Student: A single tryptophan stands out in the site we are studying, on a loop of a short-chain dehydrogenase. Facing it is a 63-residue minibinder.

The target is: MGRLAGKNILVTGGSSGIGLATAQEFDREGARVAICGLNEETLKAANETLGAGSLAVRTDVSNLPDLDTMFATIKQEFGHLDGVFVNAGHSEFMLFEDVTEQSFDKVVAVDFKGVYFTIQKALPLLRQGSSVIITSSVGARKGWPTTSTVSACKAAVSHLARILSAELLDRGIRVNTLSPGPTDTAMFSRFAGEEQGEAVKDILRTNNPSKRLAEPVEIAKLAVYLASDDSAYVVGADFLIDGGVTAISGVGA

The starting binder is: EDEIVRRVLEIERDGASISDVMVSLFRLLRENGLDQSFTSDERPDSEAVRVVLVEFMGFLGLN

Modelled complex:
């Protein structure tokens, strides 16, 4: 019997990358999975890889009416949620002095507001034993140039998890963050093409103390643990899974 | 376009710190009018922007 048998779990940003790999691993572990994303074609393809009874809902998480519609659908089809993997995000990278109000507002709307209200609007469907997992980043912990809007939002949601844990623990609801490092997803070939995507991955391998990228399933398995009853004593924690990028200097670096 | 991609990859090979690389890559895109926002939800039209985006997102674990 799978580690998530009988659980209903939502994955935002679940149509590609780490989100899709996690939705698939949740399904493999016996969960009934709902996913959302912006692109209907990738959502349909993703949903076809999930078990019978899965849901795919086109949702812009920065648009609160979209969130209301998504949760109404989940309530109708699932009745309740045992987990939420809050993974949808939007990234823009520019030096601090070049950040426009438009860029700032877009990143904040998805990476902070969207996270905040996804959890708030999920709350009526959550119950004793439910687990909320928020995707953060190594950028929440270490300051790299060009990341001010994205990384500040990731730091903000990392602390939000602690605050929500304090408020929701008496209801049996846990809120934790998961901070992945470089992961080998289809994004590299899809965005950069096969040749240039491999060149970028080689750079990331060289710069990682572990000298490799994670397989998506490695990130997904940590999310499985956090969604499962095995993590019942894990409350307001931030889990770094980055091959050492943040914490150590590798030999020969 | 191909020249800009070549320069993106050259910056990576100079042995600079990751912070220096990120600054240099952003400035290269800006110099060429390519420092507009790019999003994980949509594939940018410029090859150079796509290469830089996947590196930054990959490094930060946002993919």
């Amino acid at each position: 019997m799978g580690r998530l048998a009988g659980k209903n779990i939502l994955v935002t940003g679940g149509s590609s990358g780490i989100g899709l790999a996690t939705a698939q691993e949740f399904d493999r572990e016996g969960a009934r999975v709902a996913i959302c994303g912006l692109n209907e074609e990738t959502l349909k393809a993703a949903n076809e890889t999930l078990g019978a009874g899965s849901l795919a809902v086109r949702t812009d998480v920065s648009n609160l009416p979209d969130l209301d519609t998504m949760f109404a659908t989940i309530k109708q089809e699932f009745g309740h949620l045992d987990g939420v993997f809050v993974n949808a995000g939007h990234s823009e990278f520019m030096l601090f002095e070049d950040v426009t109000e438009q860029s700032f507002d877009k990143v904040v709307a998805v990476d902070f507001k969207g996270v905040y209200f996804t959890i708030q609007k999920a709350l009526p469907l959550l119950r004793q034993g439910s687990s909320v997992i928020i995707t953060s980043s190594v950028g929440a912990r270490k300051g790299w140039p060009t990341t001010s809007t994205v990384s500040a939002c990731k730091a903000a949601v990392s602390h939000l998890a602690r605050i929500l844990s304090a408020e929701l623990l008496d209801r049996g609801i846990r809120v934790n963050t998961l901070s992945p490092g470089p992961t080998d997803t289809a994004m590299f070939s899809r965005f950069a093409g096969e040749e240039q995507g491999e060149a970028v991955k080689d750079i990331l391998r060289t710069n990682n103390p572990s000298k490799r990228l994670a397989e998506p399933v490695e990130i997904a398995k940590l999310a499985v643990y956090l969604a499962s009853d095995d993590s019942a004593y894990v409350v307001g924690a931030d889990f770094l899974i980055d091959g050492g990028v943040t914490a150590i200097s590798g030999v020969g670096a | 376009e191909d020249e800009i991609v070549r320069r993106v990859l050259e910056i990576e090979r100079d042995g600079a710190s990751i912070s220096d690389v990120m600054v240099s890559l952003f400035r290269l895109l800006r110099e060429n009018g390519l420092d507009q926002s790019f999003t994980s939800d949509e594939r940018p039209d410029s090859e150079a922007v796509r290469v830089v985006l996947v590196e930054f997102m990959g490094f930060l674990g946002l993919n």

Tutor: Bear in mind that every structure and outcome here is a computed estimate, and none is measured.

Student: Were the binder to carry Thr39Asp + Met57Ala, how would it fare against the starting design?

Tutor: Likely far worse. Binder Thr39, in a loop, hydrogen-bonds to target His90, while Met57, in helix 3, rests against target Phe93 and Met187. The variant has no reliable predicted placement. Alanine may leave a hydrophobic gap, but this round cannot separate the two swaps. The start remains the current lead.

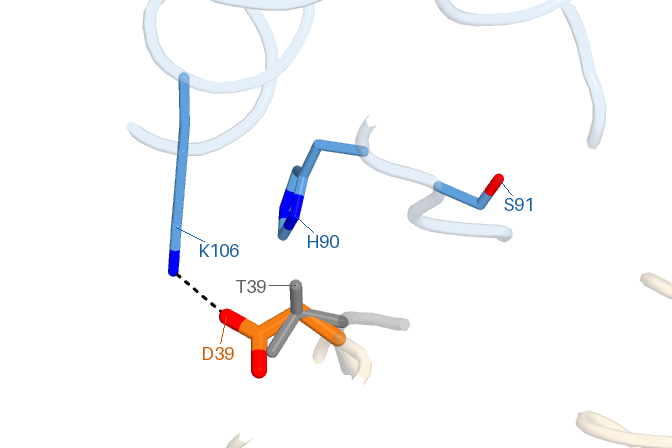
Thr39Asp, with the old side chain gray, the new one orange, and target His90, Ser91 and Lys106 blue. Throughout, dashed lines are the polar contacts of just the one model drawn; the description keeps to bonds found in a majority of the models.

Student: What is your verdict on Ala16Pro: a help, a hindrance, or neither?

Tutor: A large predicted hindrance. Binder Ala16 lies in a loop with no lasting target contact, yet the variant finds no convincing position. Contacts don't explain this; proline may restrict a backbone turn the fold needs.

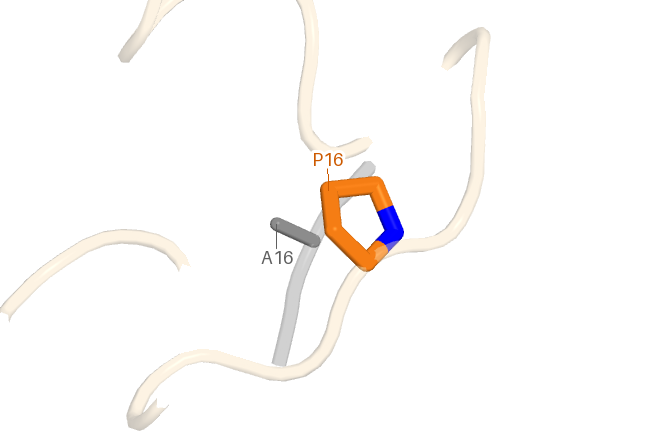
Ala16Pro, with no target residue near enough to draw.

Student: Would you expect Phe38Tyr to loosen the binder's hold?

Tutor: Yes, the predicted hold loosens greatly. Phe38, in a binder loop, lies against target Phe93, and with tyrosine the docking becomes uncertain. The only addition is a hydroxyl, which may be costly to bury without a partner.

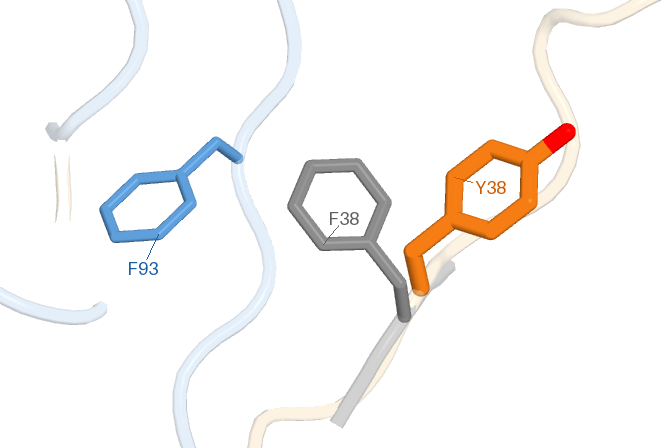
Phe38Tyr beside target Phe93.

Student: How would Phe26Val fare?

Tutor: Likely better, and it becomes the current lead. In binder helix 2, Phe26 spans target Phe93, Met94, Leu95, Asp98 and Thr146; valine keeps Met94 and Thr146. Binder Val23 gains target Leu95, while helix 3 shifts or loses some contacts. Perhaps the ring crowds this patch and a compact side chain lets the helix settle.

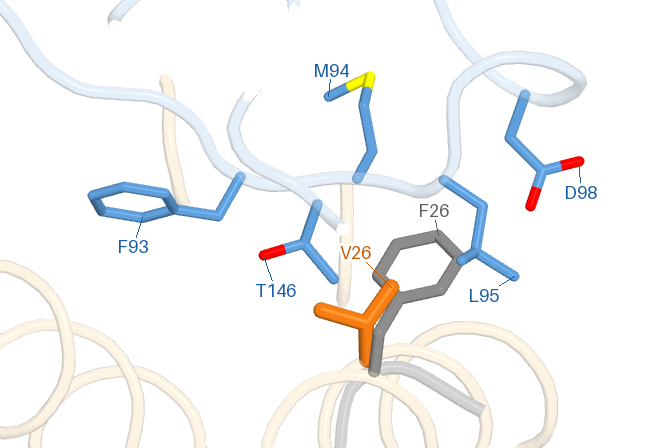
Phe26Val among target Phe93, Met94, Leu95, Asp98 and Thr146.

Student: Does adding Thr39Asp + Val51Ile help or hinder?

Tutor: It is predicted to help, so both join Val26 in the current lead. Binder Thr39 by now only grazes target His90 and Lys106, and aspartate grazes just the lysine. In helix 3, Ile51 keeps valine's contact with target Ala192 and also reaches Gln196. Binder Val26 gains target Leu95, and binder Asp41 bonds to the backbone of target Asn39. Neither swap can take sole credit, though Asp39 is evidently tolerable here, which casts suspicion on Met57Ala earlier.

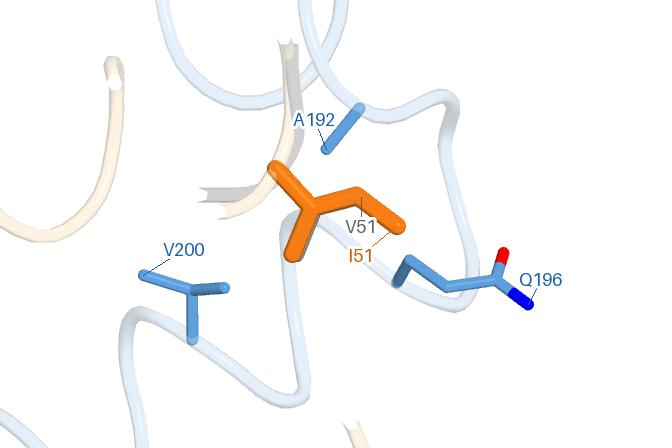
Val51Ile near target Ala192, Gln196 and Val200.

Student: Would Glu42Arg + Leu60Ser loosen the hold?

Tutor: Yes, severely, in the prediction. Binder Leu60, in helix 3, nestles against target Phe93, Trp144 and Thr147, with its backbone bonded to Ser137. Serine instead bonds to the backbone of target Asn87 and Gly89, and the binder sits differently. In the binder loop, Arg42 loses glutamate's faint touch on target Arg190 and Phe191. Losing the leucine seems the likelier cause.

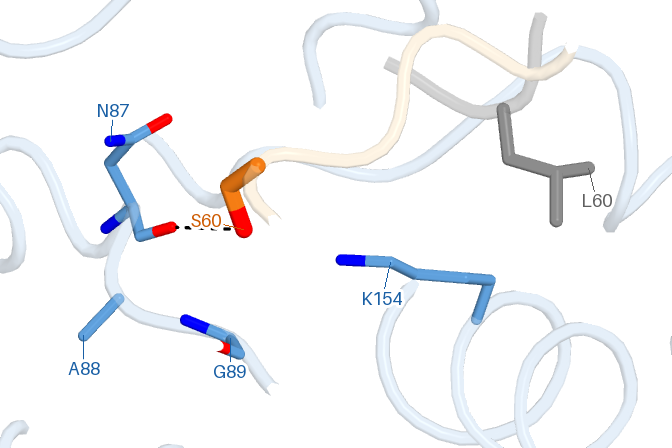
Leu60Ser, with the old binder overlaid on the new pose, near target Asn87, Ala88, Gly89 and Lys154.

Student: How would Val54Leu compare with the current lead?

Tutor: Likely worse. Binder Val54, in helix 3, meets target Met187, Phe188 and Phe191. Leucine keeps these and adds Val200, but binder Gln36 loses target Phe93 and binder Ile51 loses target Ala192. The longer side chain may wedge other parts of the interface apart.

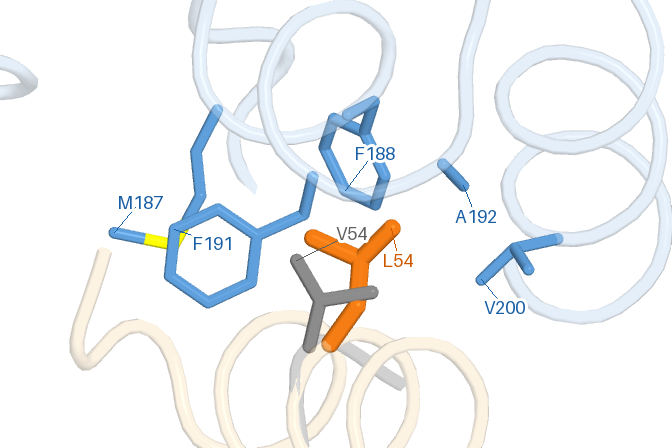
Val54Leu against target Met187, Phe188, Phe191, Ala192 and Val200.

Student: Your verdict on Ile18Glu + Phe38Gln?

Tutor: A predicted hindrance. In binder helix 2, Ile18 brushes target Trp144 and Asn207, and glutamate forms a hydrogen bond to that asparagine. Binder position 38 now only skims the target with either side chain. Meanwhile binder Asp41 loses target Asn39, and binder Phe56 loses target Thr146. The new bond apparently cannot compensate.

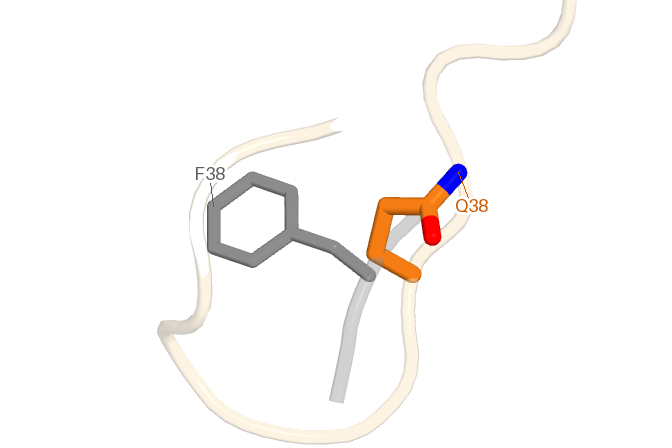
Phe38Gln, with no target residue close enough to show.

Student: Do you expect Gly61Ile to weaken the grip?

Tutor: Yes, I expect a far weaker one. Binder Gly61, in the loop after helix 3, lightly touches target Ile18, Pro180, Gly181 and Pro182. With isoleucine, no dependable arrangement emerges. This spot may need glycine's small size or its unusual backbone freedom.

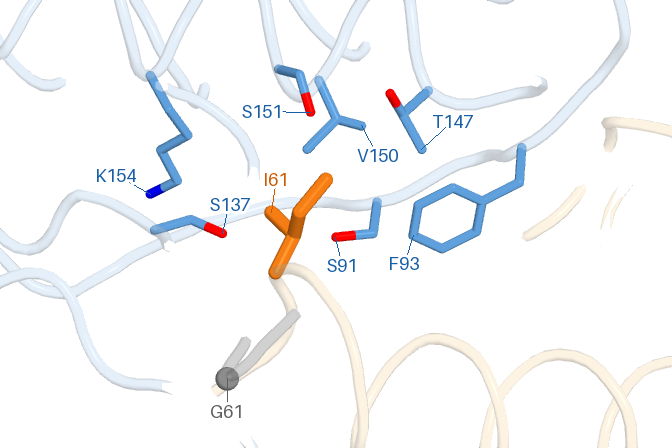
Gly61Ile overlaid on the earlier pose, near target Ser91, Phe93, Ser137, Thr147 and Lys154.

Student: Were the binder to carry Ser40Ala + Arg43Pro, how would it do?

Tutor: Likely on par with the current lead, so neither is kept. In the binder loop, Ala40 gives up serine's glancing contact with target Leu38. Pro43 loses arginine's bond to the backbone of target Arg190 but still leans on Phe191. Binder Arg30 gains a salt bridge to target Glu97, while binder Phe56 loses target Thr146. The lost contacts may be dispensable, or offset.

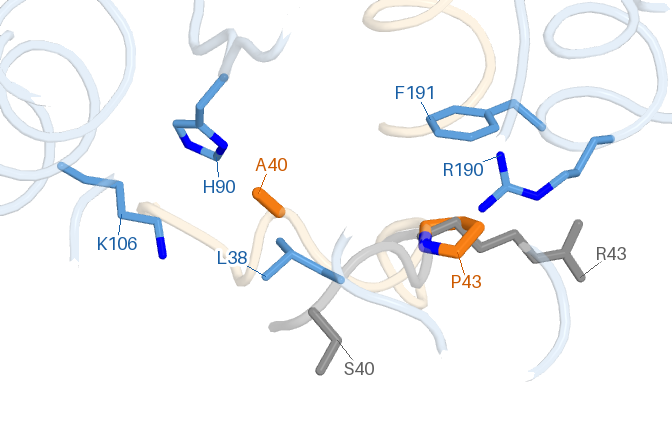
Ser40Ala + Arg43Pro near target Leu38, His90, Lys106, Arg190 and Phe191.

Student: Is Leu62Asp a help, a hindrance, or neither?

Tutor: A hindrance, as modelled. Leu62, in the binder's tail, sits loosely among target residues including Phe93, Val150 and Lys154. Aspartate gains a hydrogen bond to target Ser91, but stripping water from a charged group may cost more than that bond repays.

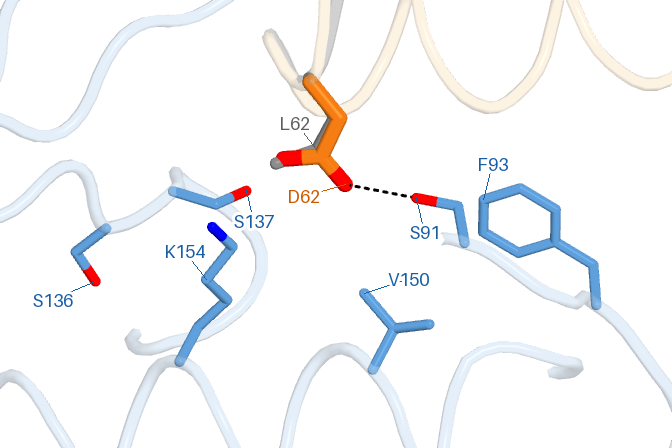
Leu62Asp among target Ser91, Phe93, Ser136, Ser137, Val150 and Lys154.

Student: Would Arg30Pro + Ile51Met loosen the hold?

Tutor: Yes, the predicted loss is large, with no trustworthy placement. The current lead has Arg30 salt-bridged to target Asp98, and Ile51 against target Ala192 and Gln196. Proline removes the charge and probably disrupts helix 2, though methionine's share is unknown.

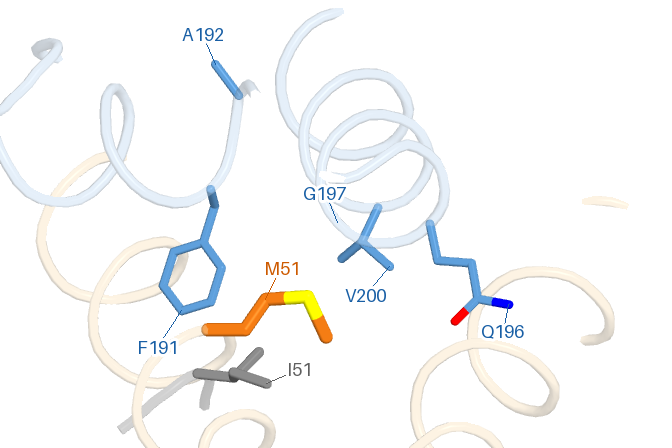
Ile51Met near target Phe191, Ala192, Gln196, Gly197 and Val200.

Student: How would Asn63Phe fare?

Tutor: Likely worse. Asn63, the binder's terminal residue, hydrogen-bonds to target Thr185 and the backbone of Thr183. Phenylalanine keeps a backbone bond to target Ile18 and lies against Met187 and Phe188, but forfeits both threonine bonds. Binder Gln36 and Ile51 also lose contacts. Added hydrophobic surface seems a poor substitute for matched polar groups.

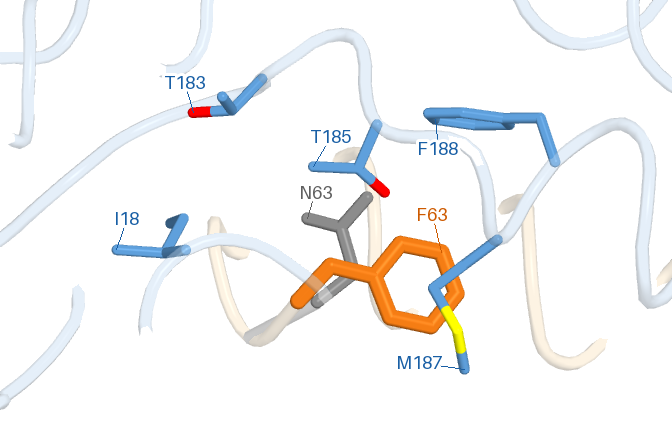
Asn63Phe with target Ile18, Thr183, Thr185, Met187 and Phe188.

Student: What is the verdict on Ser19Tyr?

Tutor: A hindrance to predicted binding. Binder Ser19, in helix 2, touches target Pro145, and tyrosine adds Trp144. However, binder Val26 loses target Leu95 and binder Gln36 loses target Phe93, so the ring may nudge the binder off its seat.

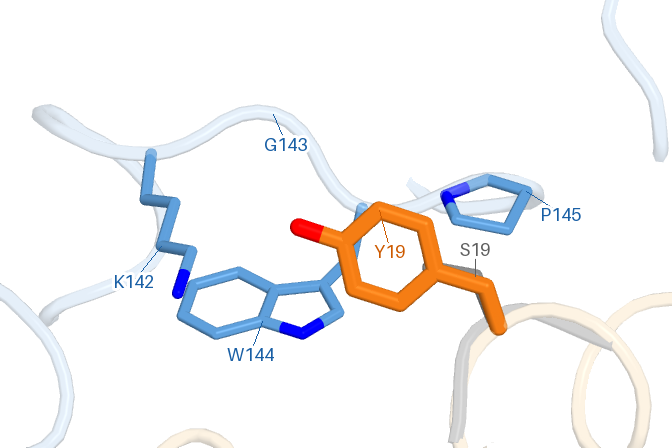
Ser19Tyr beside target Lys142, Gly143, Trp144 and Pro145.

Student: Would you expect Leu60Gln to loosen the hold?

Tutor: Yes, the modelled hold is far looser. The binder changes position, and glutamine trades leucine's contacts with target Phe93, Trp144 and Thr147 for hydrogen bonds to target Lys154 and the Asn87 backbone. This echoes serine, now without a second swap, and suggests that the aromatic pocket wants a nonpolar occupant.

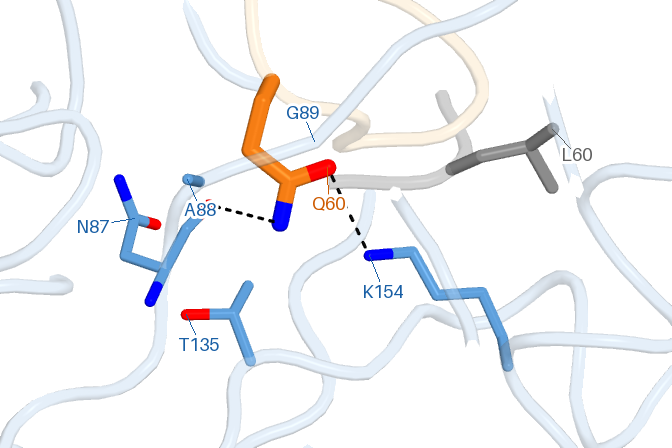
Leu60Gln, with the old binder overlaid on the new pose, near target Asn87, Ala88, Gly89, Thr135 and Lys154.

Student: How would Ile51Arg + Phe56Leu compare?

Tutor: Likely far worse than the current lead. Both sit in binder helix 3. Arg51 leaves target Ala192, bonds to the Gln196 backbone and reaches Val200. Leu56 retains target Phe93 but lacks phenylalanine's contact with Thr146. Binder Val26 and Gln36 lose contacts too. Either swap could be responsible.

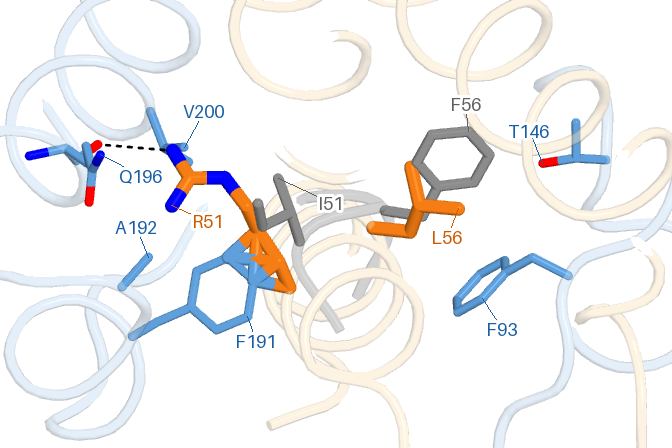
Ile51Arg + Phe56Leu with target Phe93, Thr146, Phe191, Ala192, Gln196 and Val200.

Student: Does Leu60His help or hinder?

Tutor: It is predicted to hinder greatly. Where leucine fits between target Phe93, Trp144 and Thr147, histidine leaves the binder without a credible placement. Like serine and glutamine, it is more polar than leucine and differently shaped, which plausibly explains their shared fate.

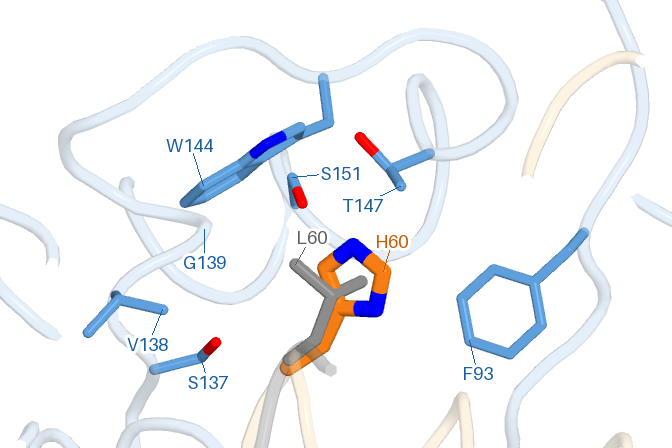
Leu60His near target Phe93, Ser137, Trp144 and Thr147.

Student: Would Val26Met + Val54Ala weaken the grip?

Tutor: Yes, the computed grip weakens. In the current lead, Val26 touches target Phe93, Met94, Leu95 and Thr146; methionine keeps only Phe93 and Thr146. Binder Ala54 scarcely reaches target Met187, Phe188 and Phe191, which valine covers. Both patches lose packing, so the blame cannot be assigned.

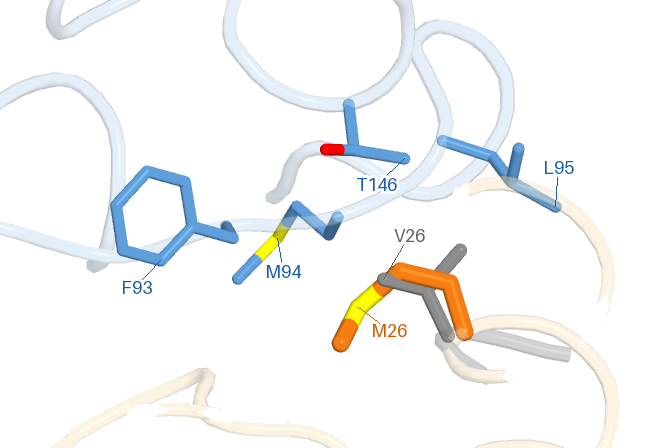
Val26Met among target Phe93, Met94, Leu95 and Thr146.

Student: Which design comes out best overall?

Tutor: The one carrying Phe26Val + Thr39Asp + Val51Ile. It is predicted to bind far better than the start, with a confidently modelled interface.

Its sequence is: EDEIVRRVLEIERDGASISDVMVSLVRLLRENGLDQSFDSDERPDSEAVRIVLVEFMGFLGLN

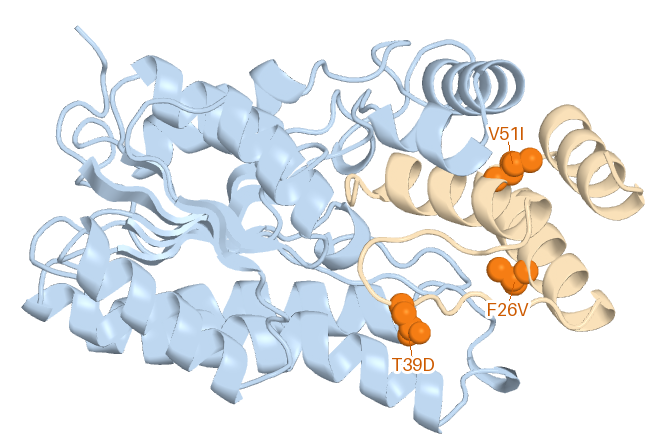
The whole final complex, with the target pale blue, the binder pale orange, and side chains changed from the start as orange spheres.

Student: So what does this target want from a binder?

Tutor: The predictions favor a closely fitted hydrophobic face on binder helix 3. Leu53, Phe56, Met57 and Leu60 gather around target Phe93, while binder Phe59 and Leu60 meet target Trp144. Binder position 60 does best with leucine, and position 54 with valine against target Met187, Phe188 and Phe191. In helix 2, compact valine is preferred at position 26. Ile51 and Asp39 are favored as a pair.

Around that core, the favored binder keeps Gly61, Leu62 and polar groups with specific partners: Asn63 for target Thr183 and Thr185, and Arg30 for target Asp98, though the arginine is never tested alone.

The predictions argue against polar replacements at binder position 60, aspartate at 62, extra bulk at 19, 54, 61 or 63, tyrosine at 38, and proline at 16 or probably 30. They favor side chains that fit without disturbing the rest of the interface, since a new contact often comes with losses elsewhere.